A nanobody against the Thorarchaeota UPF0235 protein E3J82_03340

A surface that mixes hydrocarbon with carboxylates poses a double problem: a binder must cover the nonpolar side chains without stripping the acids of water and leaving them unpaired. The UPF0235 protein E3J82_03340, from a Thorarchaeota archaeon, presented such a surface across a helix and neighbouring strands and loops.

Target sequence: MCPTYMSKMVVEDTADGVLLRVVVKPKSRTRTFIAEIGVESVNLNLRAPAREGKANAELLKRVAKLLKLSTADVVLVSGSKSRDKTLLIRGVMADRVLGALQAVKNNK

Starting nanobody: QVQLQESGGGLVQAGGSLRLSCAASGNVGRILLAGWYRQAPGKEREFVAGILGGVTDYADSVKGRFTISRDNAKNTVYLQMNSLKPEDTAVYYCAALFRGSGRMYWGQGTQVTVSS

All structures were computed, and binding effects were judged in silico rather than measured. Numbering runs sequentially along each chain, not by an antibody scheme. Every change was made in the nanobody, and each variant was built on the best design so far, called the current lead.

The first variant was Gly50Arg/Leu52Met, in CDR2. Gly50 grazed the target's Val39, and Leu52 rested on its Ile37 and Leu98. In silico, affinity fell far below that of the current lead. The variant could not be placed reliably on the target; a long, charged arginine may have found no room where glycine had been.

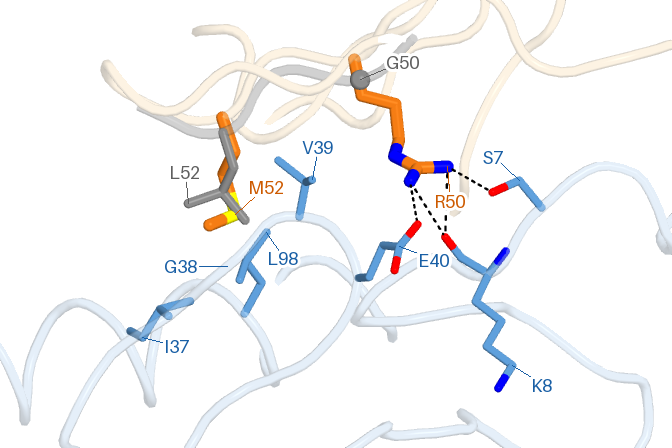
Gly50Arg/Leu52Met near target Ile37, Val39 and Leu98, with old side chains gray, new ones orange and target residues blue. Only one of the repeated predictions is pictured each time, with dashes for its possible hydrogen bonds; only those that persist from model to model count as bonds in the text.

Leu32Met/Leu97Asn replaced a CDR1 leucine lying against the target's Asp95 and a CDR3 leucine covering its Ala94, Asp95 and Leu98. The variant was predicted to bind far worse. No dependable complex emerged, and a polar amide was plausibly a poor cover for the helix's nonpolar side chains.

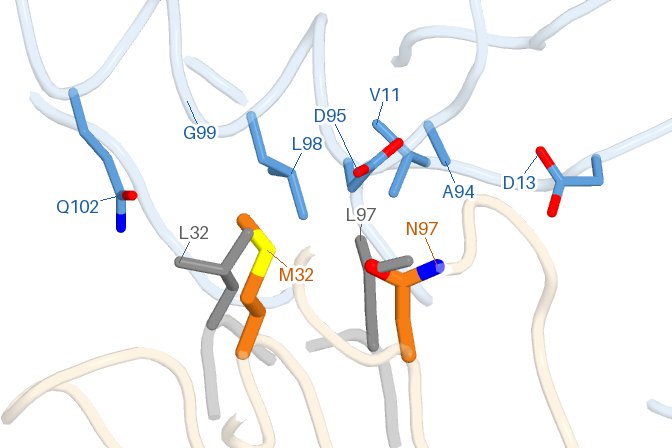
Leu32Met/Leu97Asn near target Ala94, Asp95 and Leu98.

In Ala34Ser/Gly102Ser, the alanine had brushed the target's Met9, while the CDR3 glycine had hydrogen-bonded through its backbone to the target's Ala94 and Asp95. The modelled hold became much looser, with no well-defined arrangement. So close a backbone approach may have depended on glycine's lack of a side chain.

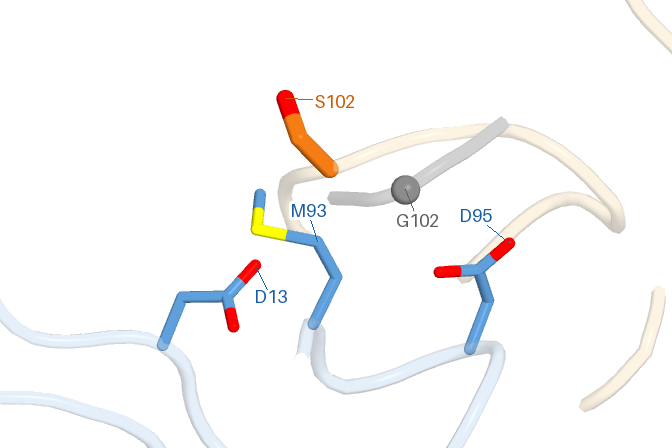
Gly102Ser near target Met93 and Asp95.

Leu33Pro/Thr56Ile altered a CDR1 leucine set against the target's Met9 and a CDR2 threonine just reaching its Val39. The pair yielded a much weaker predicted binder of uncertain orientation. Proline, which restricts the backbone and lacks an amide hydrogen, may have distorted CDR1.

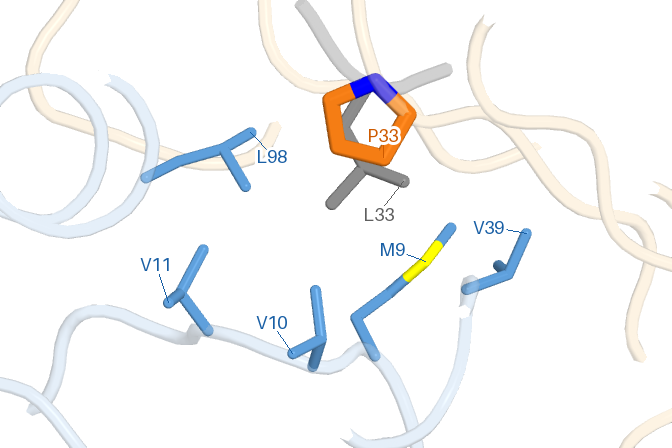
Leu33Pro near target Met9, Val39 and Leu98.

Leu32Thr/Ala34Phe changed the CDR1 residues beside the target's Asp95 and Met9, respectively. Computed affinity declined steeply, and the complex was left unresolved. Either a shortened contact at 32 or crowding by the ring at 34 could have been responsible.

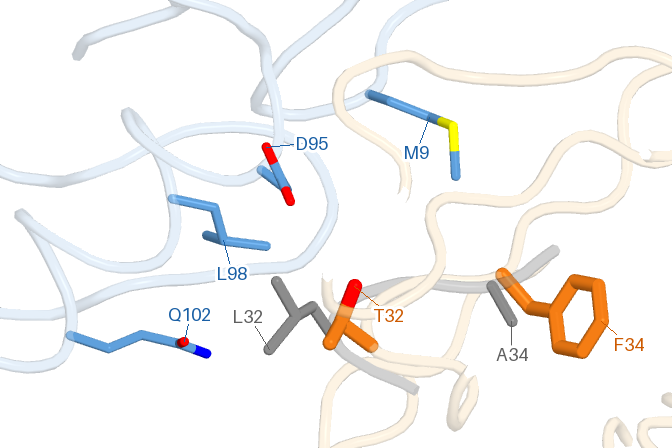
Leu32Thr/Ala34Phe near target Met9 and Asp95.

Gly35Asp/Met104Arg involved two neighbours of the target's Met9: Gly35 skimmed it, and Met104 lay against it while making a backbone hydrogen bond to the target's Asp13. Predicted binding was far worse, and no placement was credible. Charges beside a methionine were probably costly to desolvate.

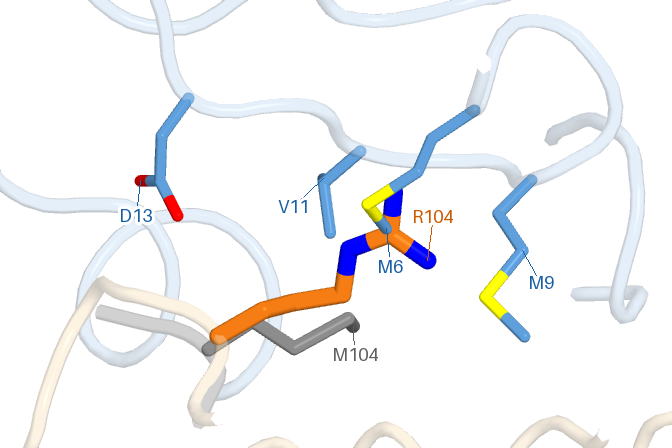
Met104Arg, laid onto the earlier design's pose, near target Met9 and Asp13.

Phe98Tyr/Gly102Met changed a CDR3 ring in marginal contact with the target's Asp95, along with the glycine bonded to the helix. The modelled grip loosened greatly, leaving no trustworthy structure. A side chain at 102 was again a suspect, although the added hydroxyl could not be excluded.

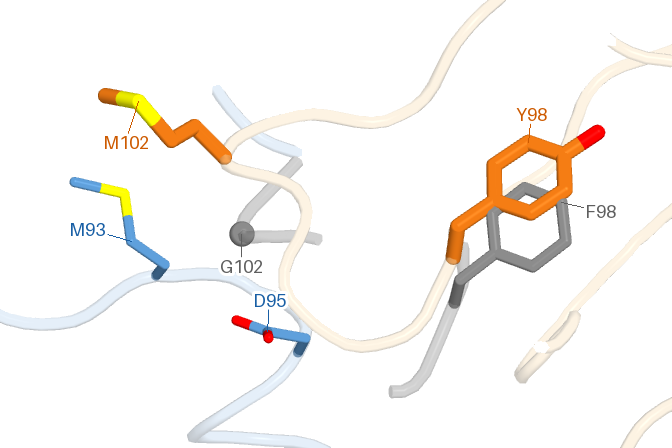
Phe98Tyr/Gly102Met near target Met93 and Asp95.

Arg30Ser/Ser101Ala replaced a CDR1 arginine with no persistent target contact and a CDR3 serine whose backbone bonded to the target's Asp95. This yielded a tighter predicted binder, which became the current lead. Ala101 kept the bond, so the hydroxyl appeared dispensable, and Ser30 stayed clear of the target. These contacts did not explain the gain.

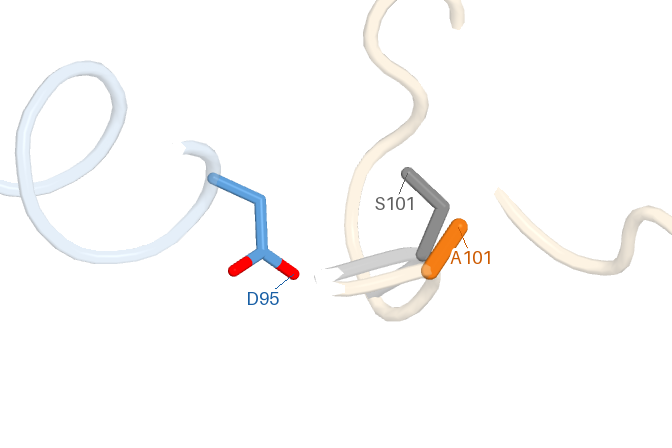
Ser101Ala beside target Asp95.

In Ile51Val/Gly100Gln, the CDR2 isoleucine had lightly touched the target's Val39, and the glycine had made another backbone bond to its Asp95. In silico, affinity declined relative to the current lead. Both contacts survived, leaving the cause unclear, though glutamine may have strained a turn suited to glycine.

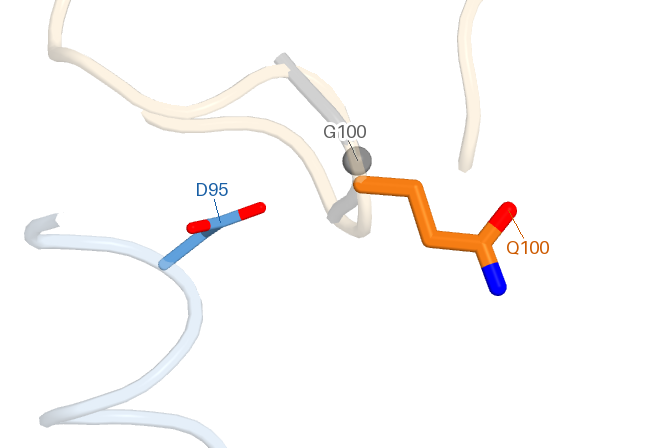
Gly100Gln beside target Asp95.

Leu32Phe alone enlarged the CDR1 side chain resting on the target's Asp95. The variant was expected to bind worse. The ring lay instead on the target's Leu98, Gly99 and Gln102, further along the helix, and these new contacts apparently did not make up for leucine's fit.

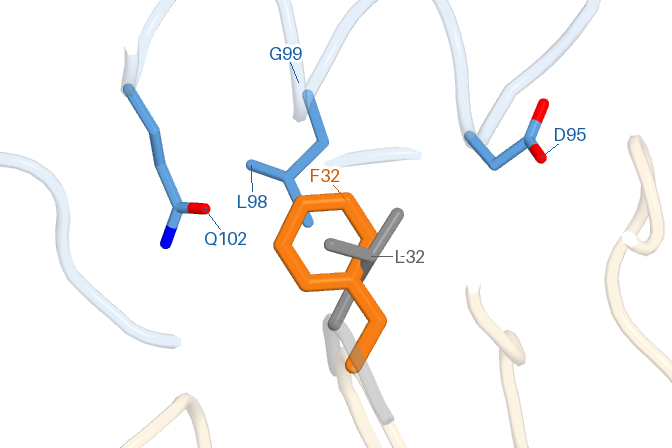
Leu32Phe near target Asp95, Leu98, Gly99 and Gln102.

Asp57Lys/Gly102Asp changed the helix-binding glycine and a CDR2 aspartate that sat on the target's Val39, close to the like charge of its Glu40. The predicted hold was looser. Lys57 formed a salt bridge with Glu40, but Asp102 only grazed the target's Asp13 and Met93. The backbone bonds from 101 and 102 vanished, as did Leu97's contact with the target's Leu98. Disruption of CDR3 probably outweighed the new ion pair.

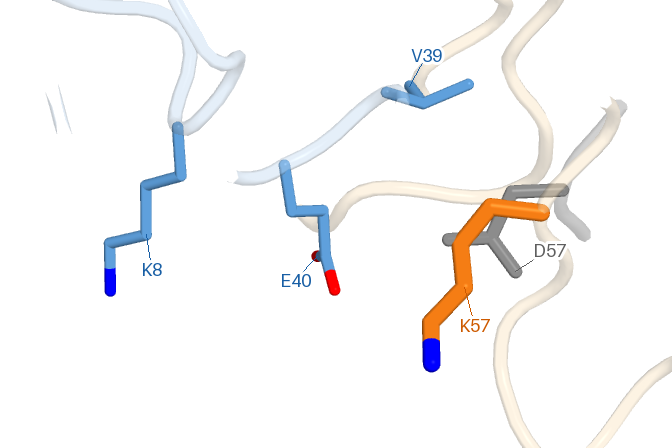
Asp57Lys near target Val39 and Glu40.

Asp57Phe/Gly102Asp revisited the same two residues, next to the target's Val39 and Asp95. It yielded a far looser computed binder with no settled position. The acid at 102 was presumably still unwelcome near Asp95, and phenylalanine could offer no compensating salt bridge.

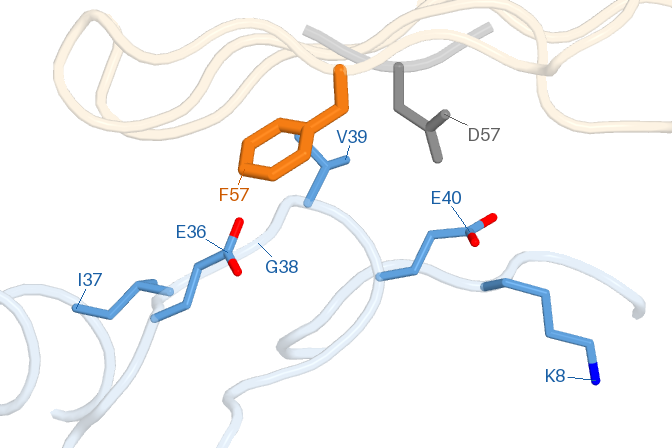
Asp57Phe near target Val39 and Glu40.

Gly35Asn added a side chain where glycine had just reached the target's Met9. Predicted affinity dropped sharply, and the binding geometry became uncertain. Since this single change was uncharged, lack of space could account for both it and the earlier aspartate result.

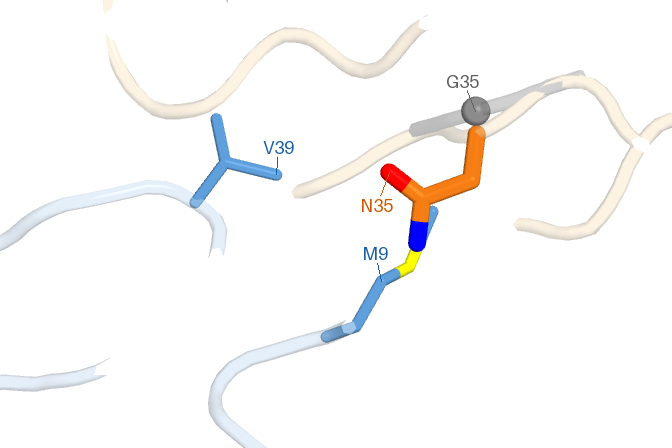
Gly35Asn, laid onto the earlier design's pose, near target Met9 and Val39.

Leu52Pro/Leu97Met replaced two leucines that shared the target's Leu98, one also touching its Ile37 and the other its Ala94 and Asp95. The variant was predicted to bind much worse and could not be positioned with confidence. Reshaping both sides of this nonpolar cluster probably spoiled its fit.

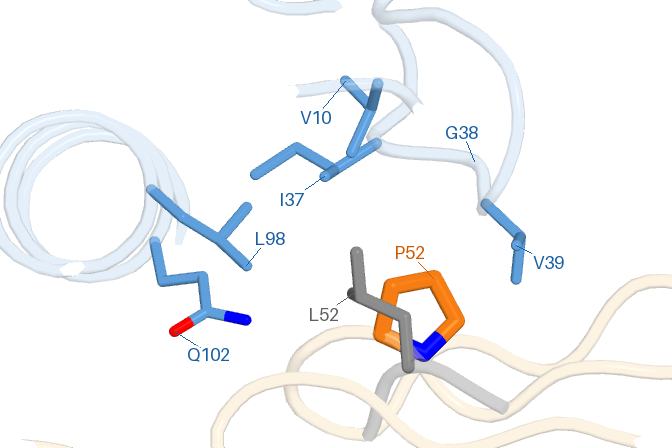
Leu52Pro near target Ile37, Val39 and Leu98.

Gly100Gln/Ala101Ser altered two residues with backbone bonds to the target's Asp95, returning 101 to its original serine. The modelled hold was far looser. Gln100 left the target, Ser101 only skimmed its Met93, and the nanobody's Arg103 settled against that methionine. Gly102 lost its bonds to the helix backbone, and Leu97 lost the target's Leu98, suggesting that the loop had shifted as a unit.

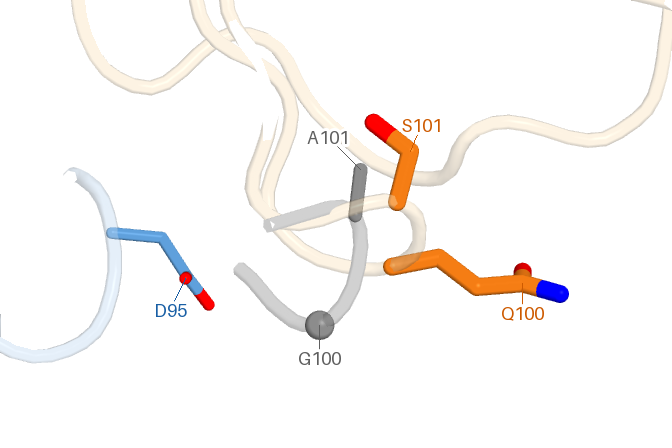
Gly100Gln/Ala101Ser beside target Asp95.

Asp57Tyr changed only the acid lying on the target's Val39 near Glu40. It yielded a weaker predicted binder. Tyrosine lay against the target's Gly38 and Val39 but made no bond to Glu40. Removing the like charge was thus insufficient, perhaps because the ring was too bulky.

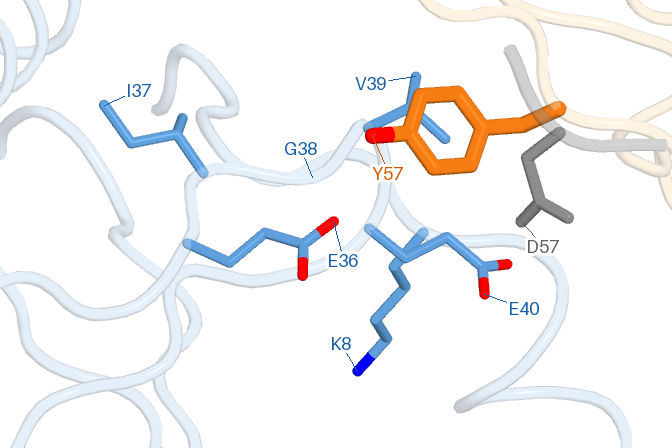
Asp57Tyr near target Gly38, Val39 and Glu40.

Leu33Arg/Leu97Pro replaced a leucine touching the target's Met9 and Leu98 in the current lead, and another spanning its Ala94, Asp95 and Leu98. In silico, affinity fell heavily, and no convincing complex formed. A charge in the nonpolar patch and a constrained CDR3 backbone were both plausible causes.

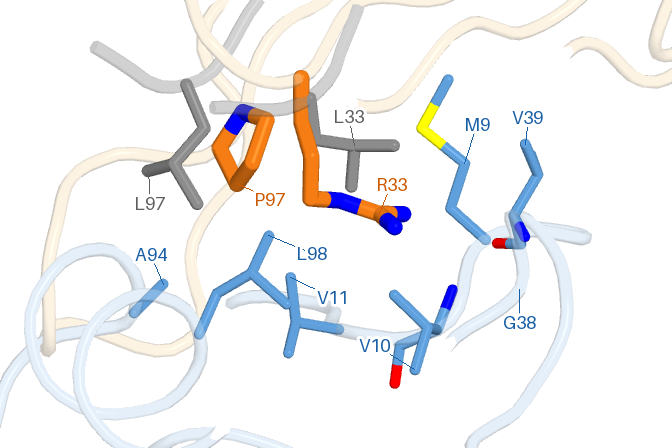
Leu33Arg/Leu97Pro, laid onto the earlier design's pose, near target Met9, Ala94 and Leu98.

Leu52Ile/Val55Ser changed the CDR2 leucine on the target's Ile37 and Leu98, and a valine at the fringe of its Ile37 and Val39. The variant was predicted to bind better and became the current lead. Ile52 kept both contacts and added the target's Gly38 and Val39, while Ser55 remained peripheral. Branching nearer the backbone may have improved the fit, though the two changes were not separated.

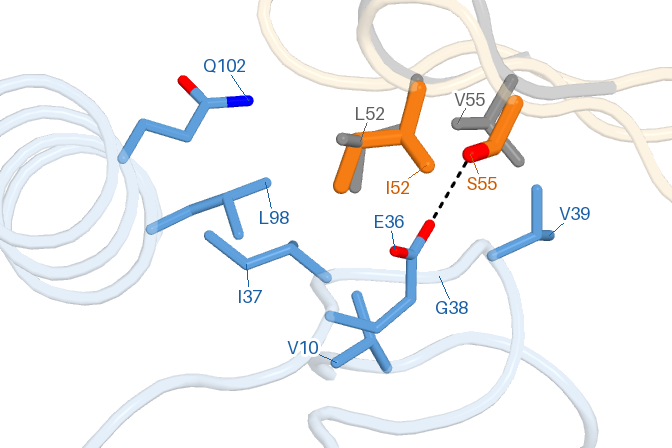
Leu52Ile/Val55Ser near target Ile37, Gly38, Val39 and Leu98.

Asp57Ser shortened the residue on the target's Val39 and removed its charge beside Glu40. The predicted hold tightened, and the change was kept. Ser57 touched both target residues and hydrogen-bonded to Glu40. A small donor apparently turned repulsion into attraction without the bulk of tyrosine.

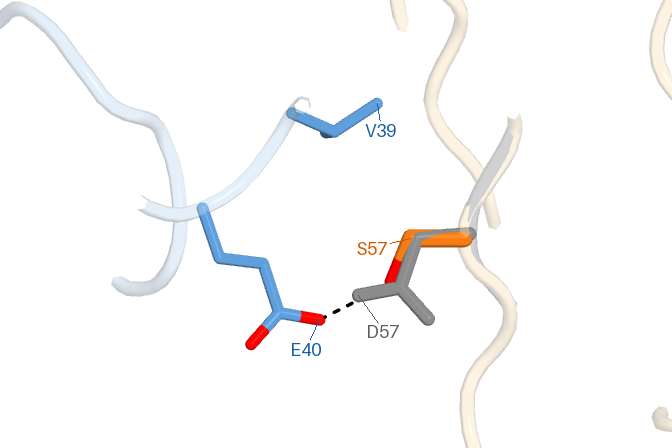
Asp57Ser beside target Val39 and Glu40.

The best design overall carried Arg30Ser/Leu52Ile/Val55Ser/Asp57Ser/Ser101Ala and was predicted to bind far better than the start. In its confidently modelled complex, Ser55 also hydrogen-bonded to the target's Glu36.

Final nanobody: QVQLQESGGGLVQAGGSLRLSCAASGNVGSILLAGWYRQAPGKEREFVAGIIGGSTSYADSVKGRFTISRDNAKNTVYLQMNSLKPEDTAVYYCAALFRGAGRMYWGQGTQVTVSS

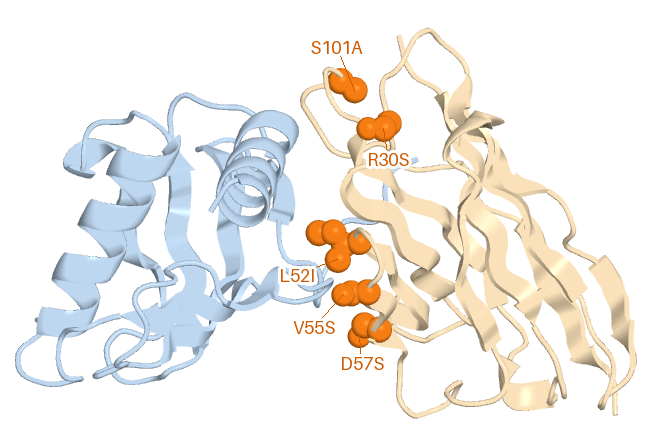
The whole final complex, with the target pale blue, the nanobody pale orange and the side chains that differ from the start as orange spheres.

The predictions favored an aliphatic centre, with the nanobody's Leu33, Ile52 and Leu97 gathered around the target's Leu98, and Leu32 against its Asp95. Framework residues Tyr37 and Phe47 helped cover the target's Met9, with Phe47 also reaching its Lys8 and Val39.

For the target's acids, the predictions favored neutral partners. Its Asp95 was met by the backbone of Gly100, Ala101 and Gly102, and its Asp13 by the backbone of Met104, while its Glu36 and Glu40 were met by small serines at 55 and 57.

The clearest things to avoid, each predicted from a single change, were an added side chain at 35 and an aromatic ring at 32 or 57. Every variant that replaced Gly100 or Gly102, or put proline or charge into the nonpolar centre, was also predicted to bind worse, although those changes always came in pairs and their individual costs remained unknown.